The target is large ribosomal subunit protein uL23 from Francisellaceae.

Target sequence: MSSQEKILKTVVRPHVSDKTYGLSEANSTVVFEVARFANKYDVKDAIEQLFEVKVESVNILNVKGKARRFGRIEGRTKAWKKAYVKLVEGHDINFVGAE

Starting binder sequence: SEELRRRLLRIYRRILIIARRFARLSPENRGRLRRMERISIRYLREIENANELKLLRYRIMADMFIEFRRIVARRLRRAGIGEGAEEIVELNFQ

Computed backbone of the complex, before any changes:
């Protein structure tokens, strides 16, 4: 897998909630769902290239899927990988902070 | 990737239209809304010639904007300012 192809596949989507919003304000930490193959170094590289920022650290959490039944249909919430990305002071990633 | 580019152009055009409309209607927020307008215009120009990496950047930033506005609307509803929350949600595109 090429370096650019890997970057394109590493970050899936931002993970924005009331809880993660507070992390962004308090600690310059932005949260993403990332590909299962990605380790913290893959995430750091992808975020730095995507947003032209410097990443101080990345912490990975593997969120397990949970089984659930929906009437006669059995289902499972999707397992996914969460990345907490702490930016170097003075950097941010958001639409409002583009300037 | 051309499909993603077209979708992003649609999204940022809608943000631009919303920002312009509310900047005319809201003197108190005019500065912030004019900045949003200027940023959206810049992104529209950049998206037209953006490579795959930049297209992904703009998709993620659009997702952040949409989710952030939903969070703000929820907080206003919890505080009992429901009619204000509905107007803020309408600034999000559907």
């Amino acid at each position: 897998m090429s370096s650019q192809e890997k970057i394109l596949k590493t970050v899936v989507r931002p993970h924005v909630s009331d809880k993660t919003y507070g992390l962004s304000e308090a600690n310059s930490t932005v949260v993403f769902e990332v590909a299962r193959f990605a380790n913290k170094y893959d995430v750091k590289d992808a975020i730095e290239q995507l947003f032209e920022v410097k990443v101080e650290s990345v912490n990975i959490l593997n969120v397990k899927g949970k089984a659930r039944r929906f009437g006669r249909i059995e289902g499972r919430t999707k397992a996914w990988k969460k990345a907490y990305v702490k930016l170097v002071e003075g950097h941010d990633i958001n639409f409002v902070g583009a300037e | 990737s051309e499909e993603l580019r077209r979708r992003l152009l649609r999204i940022y055009r809608r943000i631009l239209i919303i920002a312009r409309r509310f900047a005319r209607l809201s003197p108190e927020n005019r500065g912030r809304l004019r900045r949003m307008e200027r940023i959206s215009i810049r992104y529209l120009r950049e998206i037209e010639n953006a490579n795959e990496l930049k297209l992904l950047r703009y998709r993620i930033m659009a997702d952040m904007f949409i989710e952030f506005r939903r969070i703000v609307a929820r907080r206003l509803r919890r505080a009992g300012i429901g009619e204000g929350a509905e107007e803020i949600v309408e600034l999000n595109f559907q």

All structures and outcomes here come from computed predictions of the interface, not from measurements.

## Step 1: Ile60 to Val

The first mutation is Ile60 to Val, in binder helix 3, where the isoleucine rests against target Val11, Pro14 and Phe51. Predicted affinity is lower, so the starting design remains the baseline. Valine keeps Pro14 and Phe51 but loses Val11, and binder Arg59 loses its hydrogen bond to the target backbone. The shorter side chain probably underfills this hydrophobic patch.

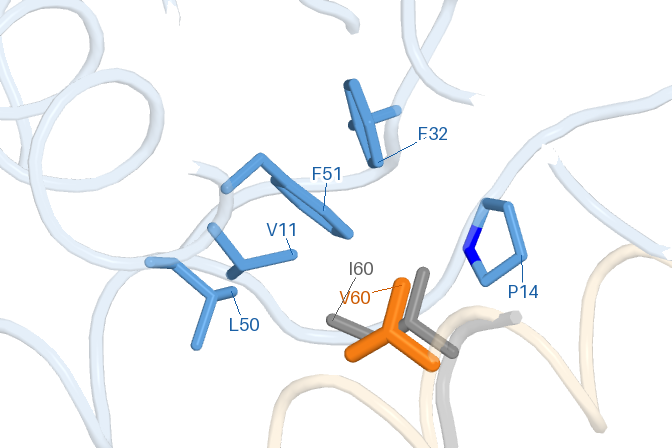
Binder Ile60 to Val, with the old side chain gray, the new one orange, and target residues including Val11, Pro14 and Phe51 blue. Here and below, any dashes link polar atoms that lie close in one sampled model; some don't hold up in repeat predictions, and the text doesn't count them.

## Step 2: Leu53 to Thr

Binder Leu53, which touches target Leu50 from early in helix 3, becomes Thr. The variant is a poorer predicted binder and is set aside. Threonine hydrogen bonds to target Gln4 but gives up Leu50, suggesting that a small polar residue cannot replace leucine's nonpolar bulk here.

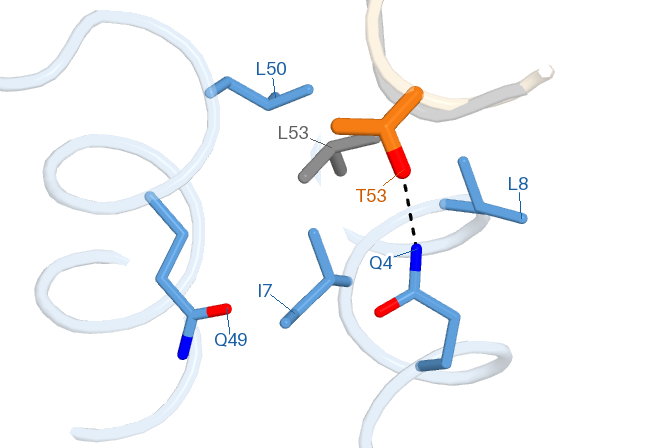
Binder Leu53 to Thr, with target Gln4, Ile7, Leu8 and Leu50.

## Step 3: Arg42 to Lys

In binder helix 2, Arg42 has no stable contact with the target and is changed to Lys. Predicted affinity is about the same, and the baseline stands. Lysine also finds no lasting partner, so the swap likely just preserves a positive charge outside the interface.

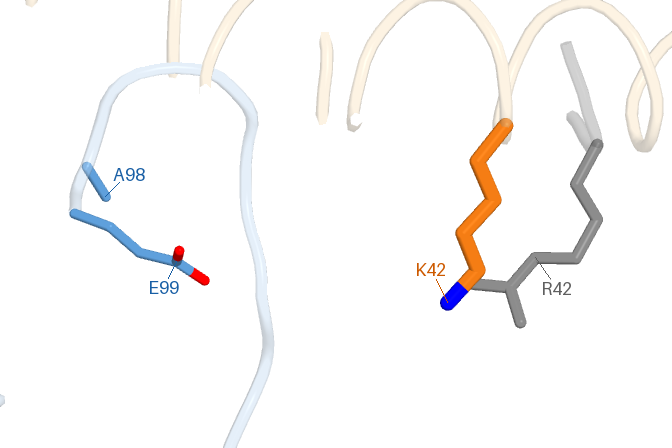
Binder Arg42 to Lys, with target Ala98 and Glu99.

## Step 4: Glu67 to Gln

Glu67 to Gln alters a residue of binder helix 3 that lies against target Val16. The mutation is predicted to boost binding and enters the baseline. Glutamine keeps that contact and adds hydrogen bonds to the backbone of target Pro14 and Val16. The likely reason is that an amide can both donate and accept hydrogen bonds, matching an exposed stretch of backbone, whereas a carboxylate only accepts.

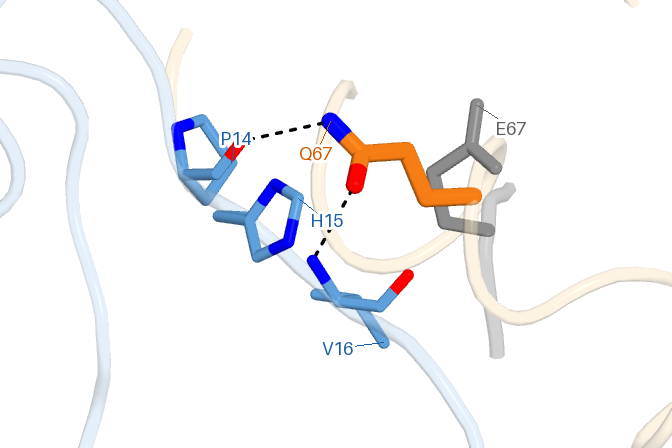
Binder Glu67 to Gln, with target Pro14, His15 and Val16.

## Step 5: Ile60 to Leu

Binder Ile60, still seated on target Val11, Pro14 and Phe51, becomes Leu. Predicted binding is essentially unchanged, so isoleucine stays. Leucine holds Val11 and Phe51 while trading Pro14 for target Arg13. Set beside the valine result, this suggests that size and reach matter more here than where the side chain branches.

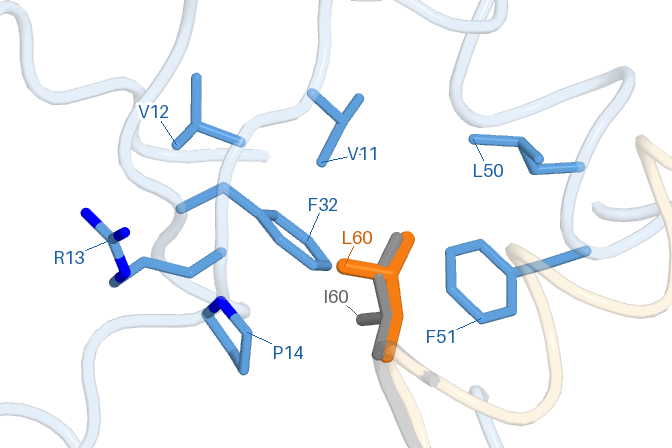
Binder Ile60 to Leu, with target Val11, Arg13, Pro14 and Phe51.

## Step 6: Arg57 to Ser and Arg75 to Leu

This step pairs Arg57 to Ser with Arg75 to Leu, both in binder helix 3. Arg57 hydrogen bonds to the backbone of target Leu50, leans on Phe51 and forms a salt bridge with Glu52; Arg75 only grazes target Tyr21 and Gly97. Predicted affinity holds level, and neither mutation is kept.

Ser57 touches target Leu50 and Phe51 without the polar links, and Leu75 has no lasting contact. Elsewhere, binder Arg32 gains a salt bridge with target Glu25. Gains may offset losses, but the effects of the two mutations cannot be separated.

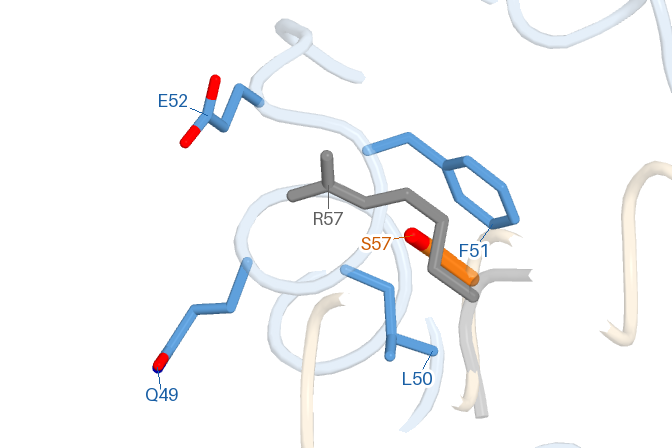
Binder Arg57 to Ser, with target Leu50, Phe51 and Glu52.

## Step 7: Leu56 to Gln and Ile88 to Leu

The binder takes Leu56 to Gln in helix 3 and Ile88 to Leu in helix 4. Leu56 contacts target Leu8 and Leu50, while Ile88 has no consistent target partner. The result is a better predicted binder, and both mutations carry forward.

Gln56 retains the leucine's contacts and adds a hydrogen bond to the backbone of target Leu8, while binder Arg59 bonds to the backbone of target Val12. Leu88 stays off the interface. The added backbone bonds are a plausible explanation, though neither mutation is tested alone.

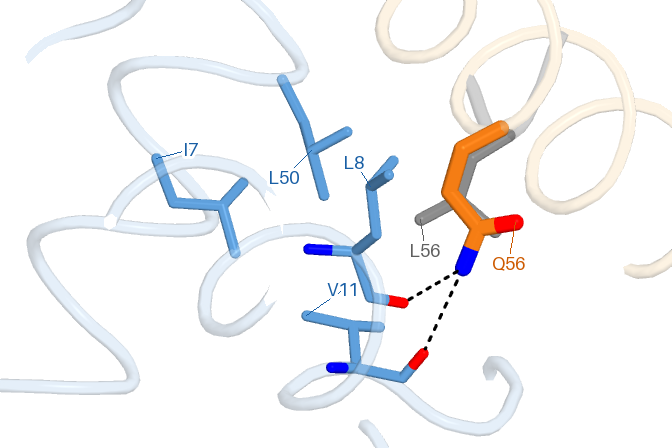
Binder Leu56 to Gln, with target Ile7, Leu8, Val11 and Leu50.

## Step 8: Asp63 to Ser

Asp63, midway along binder helix 3, is replaced by Ser. In the baseline it forms a salt bridge with target Arg13 and touches Pro14. The change is predicted to diminish binding and is dropped. Serine still meets Pro14 but has no charge to pair with Arg13, which probably accounts for the loss.

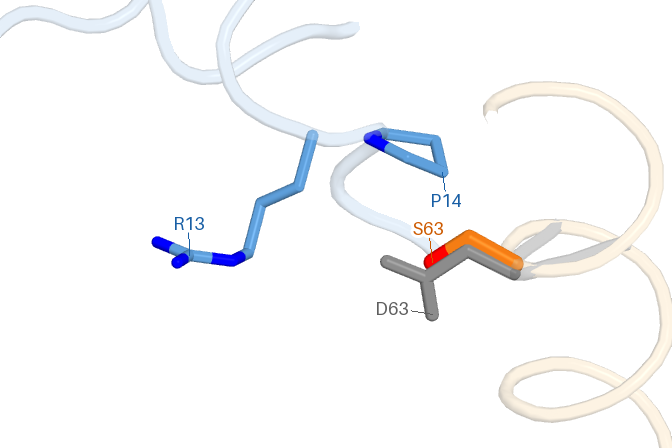
Binder Asp63 to Ser, with target Arg13 and Pro14.

## Step 9: Met36 to Trp

Met36 to Trp enlarges a side chain in binder helix 2 that sits against target Phe95. Predicted affinity shows no clear change, and methionine is retained. Tryptophan also meets Phe95, but binder Phe68 loses its contact there and binder Met64 leaves target Phe32. The large ring seems to be accommodated without adding anything overall.

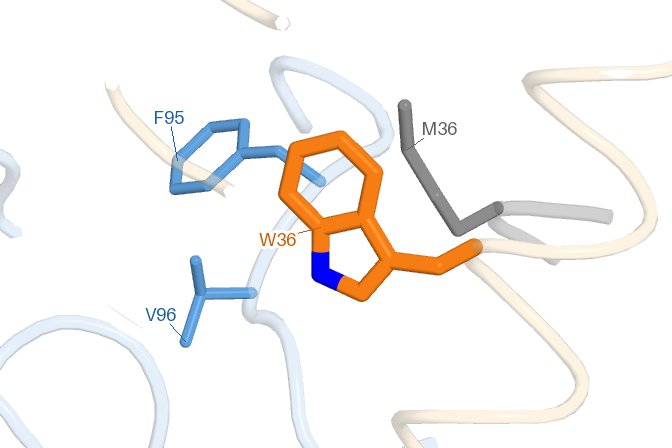
Binder Met36 to Trp, with target Phe95 and Val96.

## Step 10: Asp63 to Glu

Binder Asp63, paired with target Arg13 and touching Pro14, now becomes Glu. This is a comparable predicted binder, so the baseline keeps aspartate. Glutamate preserves both interactions. Together with the serine result, this points to negative charge as the useful feature, with some freedom in length.

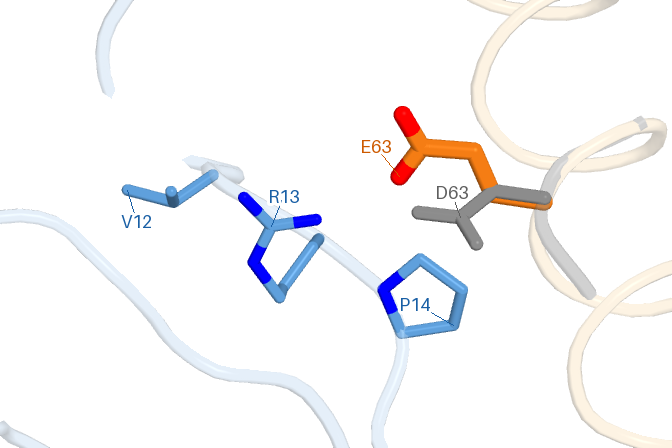
Binder Asp63 to Glu, with target Val12, Arg13 and Pro14.

## Step 11: Gln67 to Gly

Gln67 to Gly removes the binder side chain that hydrogen bonds to the backbone of target Pro14 and Val16. The variant has lower predicted affinity and is discarded. Glycine makes only faint contact with Val16. Loss of the amide's bonds is the likely cause, and glycine's flexibility may also loosen helix 3.

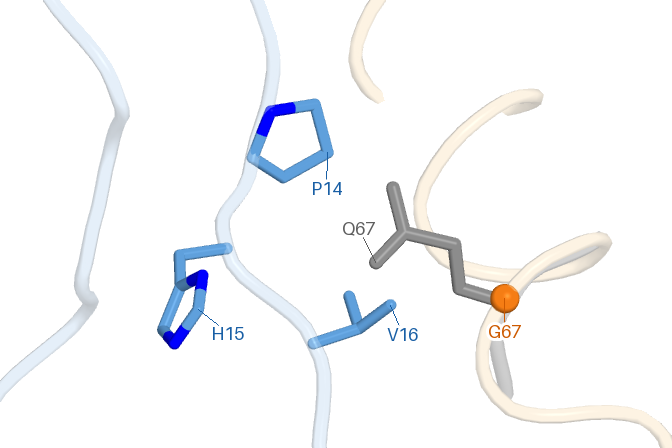
Binder Gln67 to Gly, with target Pro14, His15 and Val16.

## Step 12: Asn29 to Phe

Asn29 in binder helix 2, which just brushes target Tyr21, is mutated to Phe. Predicted affinity is higher, and this variant becomes the baseline. Phenylalanine settles against Tyr21 with no contact changes elsewhere. Its broad aromatic ring probably covers the tyrosine in a way that small, polar asparagine cannot.

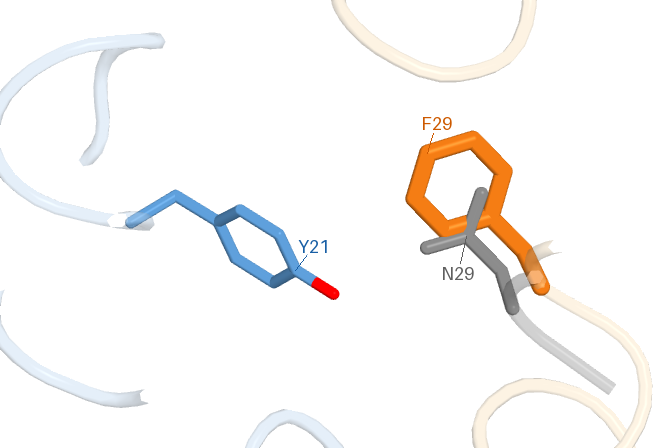
Binder Asn29 to Phe, with target Tyr21.

## Step 13: Met61 to Val

Binder Met61 reaches from helix 3 to target Phe51 and Asn94, and this step shortens it to Val. The mutation is roughly neutral for predicted binding and is not adopted. Valine only skims Phe51, and binder Met36 loses target Phe95. The thinner contacts do not explain why the prediction holds steady.

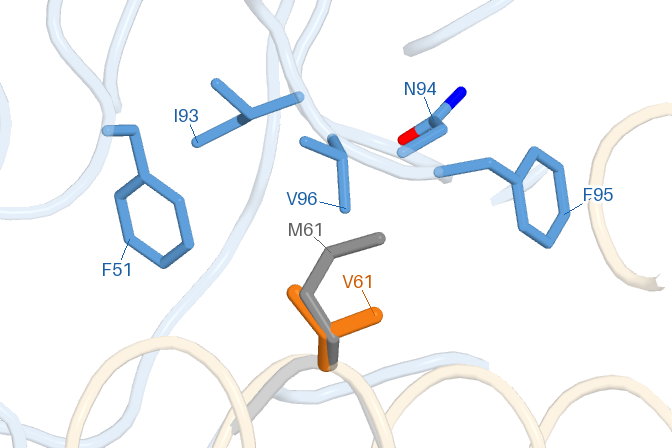
Binder Met61 to Val, with target Phe51, Asn94 and Phe95.

## Step 14: Ile60 to Leu

Ile60 to Leu returns on the current baseline, where the binder's isoleucine still meets target Val11, Pro14 and Phe51. Predicted affinity is again similar, and Ile60 remains. Leucine keeps Val11 and Phe51 but not Pro14, while binder Gln56 gains a hydrogen bond to the Val11 backbone. A hydrophobic side chain of equal size appears sufficient.

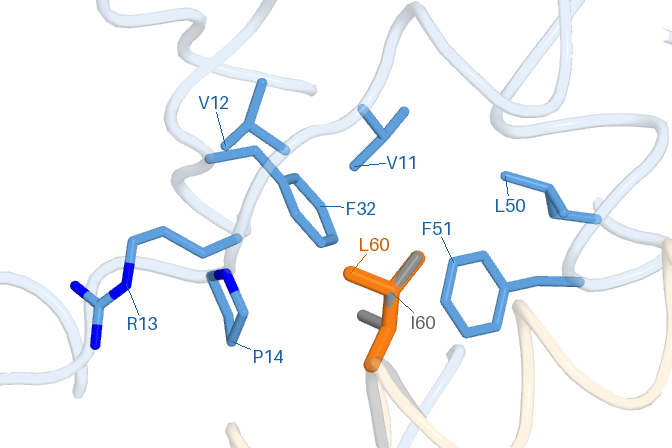
Binder Ile60 to Leu, with target Val11, Pro14, Phe32 and Phe51.

## Step 15: Ile71 to Asn

Farther along binder helix 3, Ile71 lies over target loop residue Ser17 and neighbouring Asp18. Changing it to Asn is predicted to diminish binding, so the baseline is unchanged. Asparagine makes only glancing contact with target Val16 and Ser17. Although Ser17 and Asp18 are polar, this surface seems to prefer close nonpolar cover, and asparagine is also less suited to a helix.

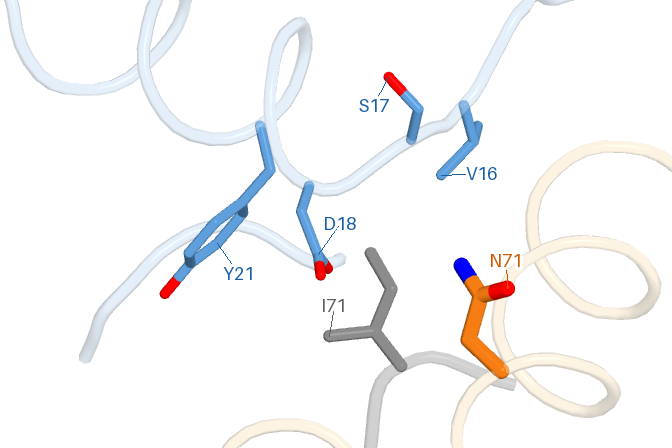
Binder Ile71 to Asn, with target Val16, Ser17 and Asp18.

## Step 16: Asp63 to Val and Gln67 to Val

Asp63 to Val and Gln67 to Val come together on binder helix 3. In this baseline, Asp63 touches target Pro14, while Gln67 rests on target Val16 and hydrogen bonds to the backbone of both. The double mutant is a poorer predicted binder and is not kept.

The valines still touch Pro14 and Val16, respectively, but the backbone bonds vanish and binder Phe29 loses target Tyr21. Removing the charge and removing the amide may each contribute, as steps 8 and 11 suggest, but their shares are unknown.

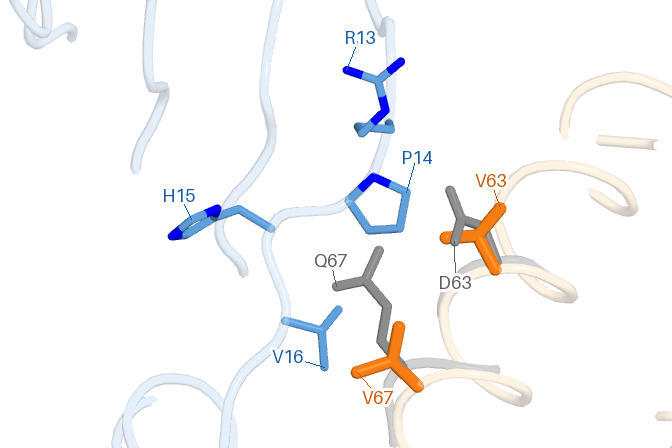
Binder Asp63 to Val and Gln67 to Val, with target Arg13, Pro14, His15 and Val16.

## The final design

The best design is the baseline from step 12, which carries Asn29 to Phe, Leu56 to Gln, Glu67 to Gln and Ile88 to Leu. Its predicted affinity is far higher than the start's, and its interface is modelled with confidence.

Final binder sequence: SEELRRRLLRIYRRILIIARRFARLSPEFRGRLRRMERISIRYLREIENANELKLQRYRIMADMFIQFRRIVARRLRRAGIGEGAEELVELNFQ

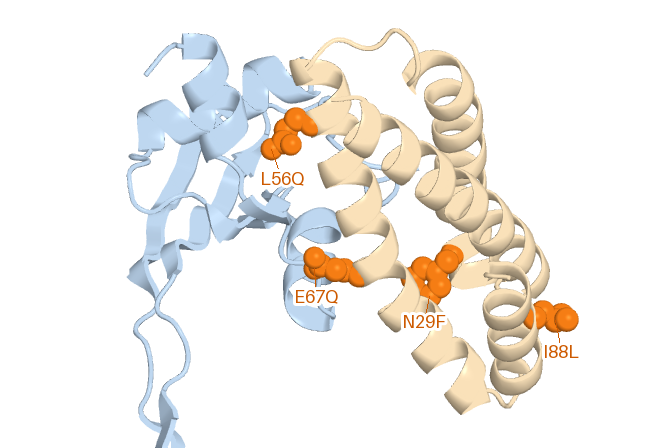
The final complex, with the target pale blue, the binder pale orange and side chains that differ from the start as orange spheres.

## What the predictions favor

Binder helix 3 carries most of the interface, combining hydrophobic contact with hydrogen bonds to the target backbone. The predictions favor glutamine at binder position 67, facing target Pro14 and Val16. Glutamine at 56 bonds similarly to target Leu8, though its support comes from a paired mutation. At 63, either acidic residue suits target Arg13, even if the salt bridge is absent from some models, including the final one.

Among the binder's nonpolar positions, the predictions favor leucine at 53, isoleucine or leucine at 60 to span target Val11 and Phe51, and isoleucine at 71. From helix 2, phenylalanine at 29 covers target Tyr21. Binder positions 36, 42 and 61 tolerate the substitutions tried, as do 57 and 75 when changed together.

The changes to avoid in the binder are small polar residues at 53 or 71, a shorter side chain at 60, loss of the negative charge at 63, and any residue at 67 that gives up the hydrogen bonds to the target backbone.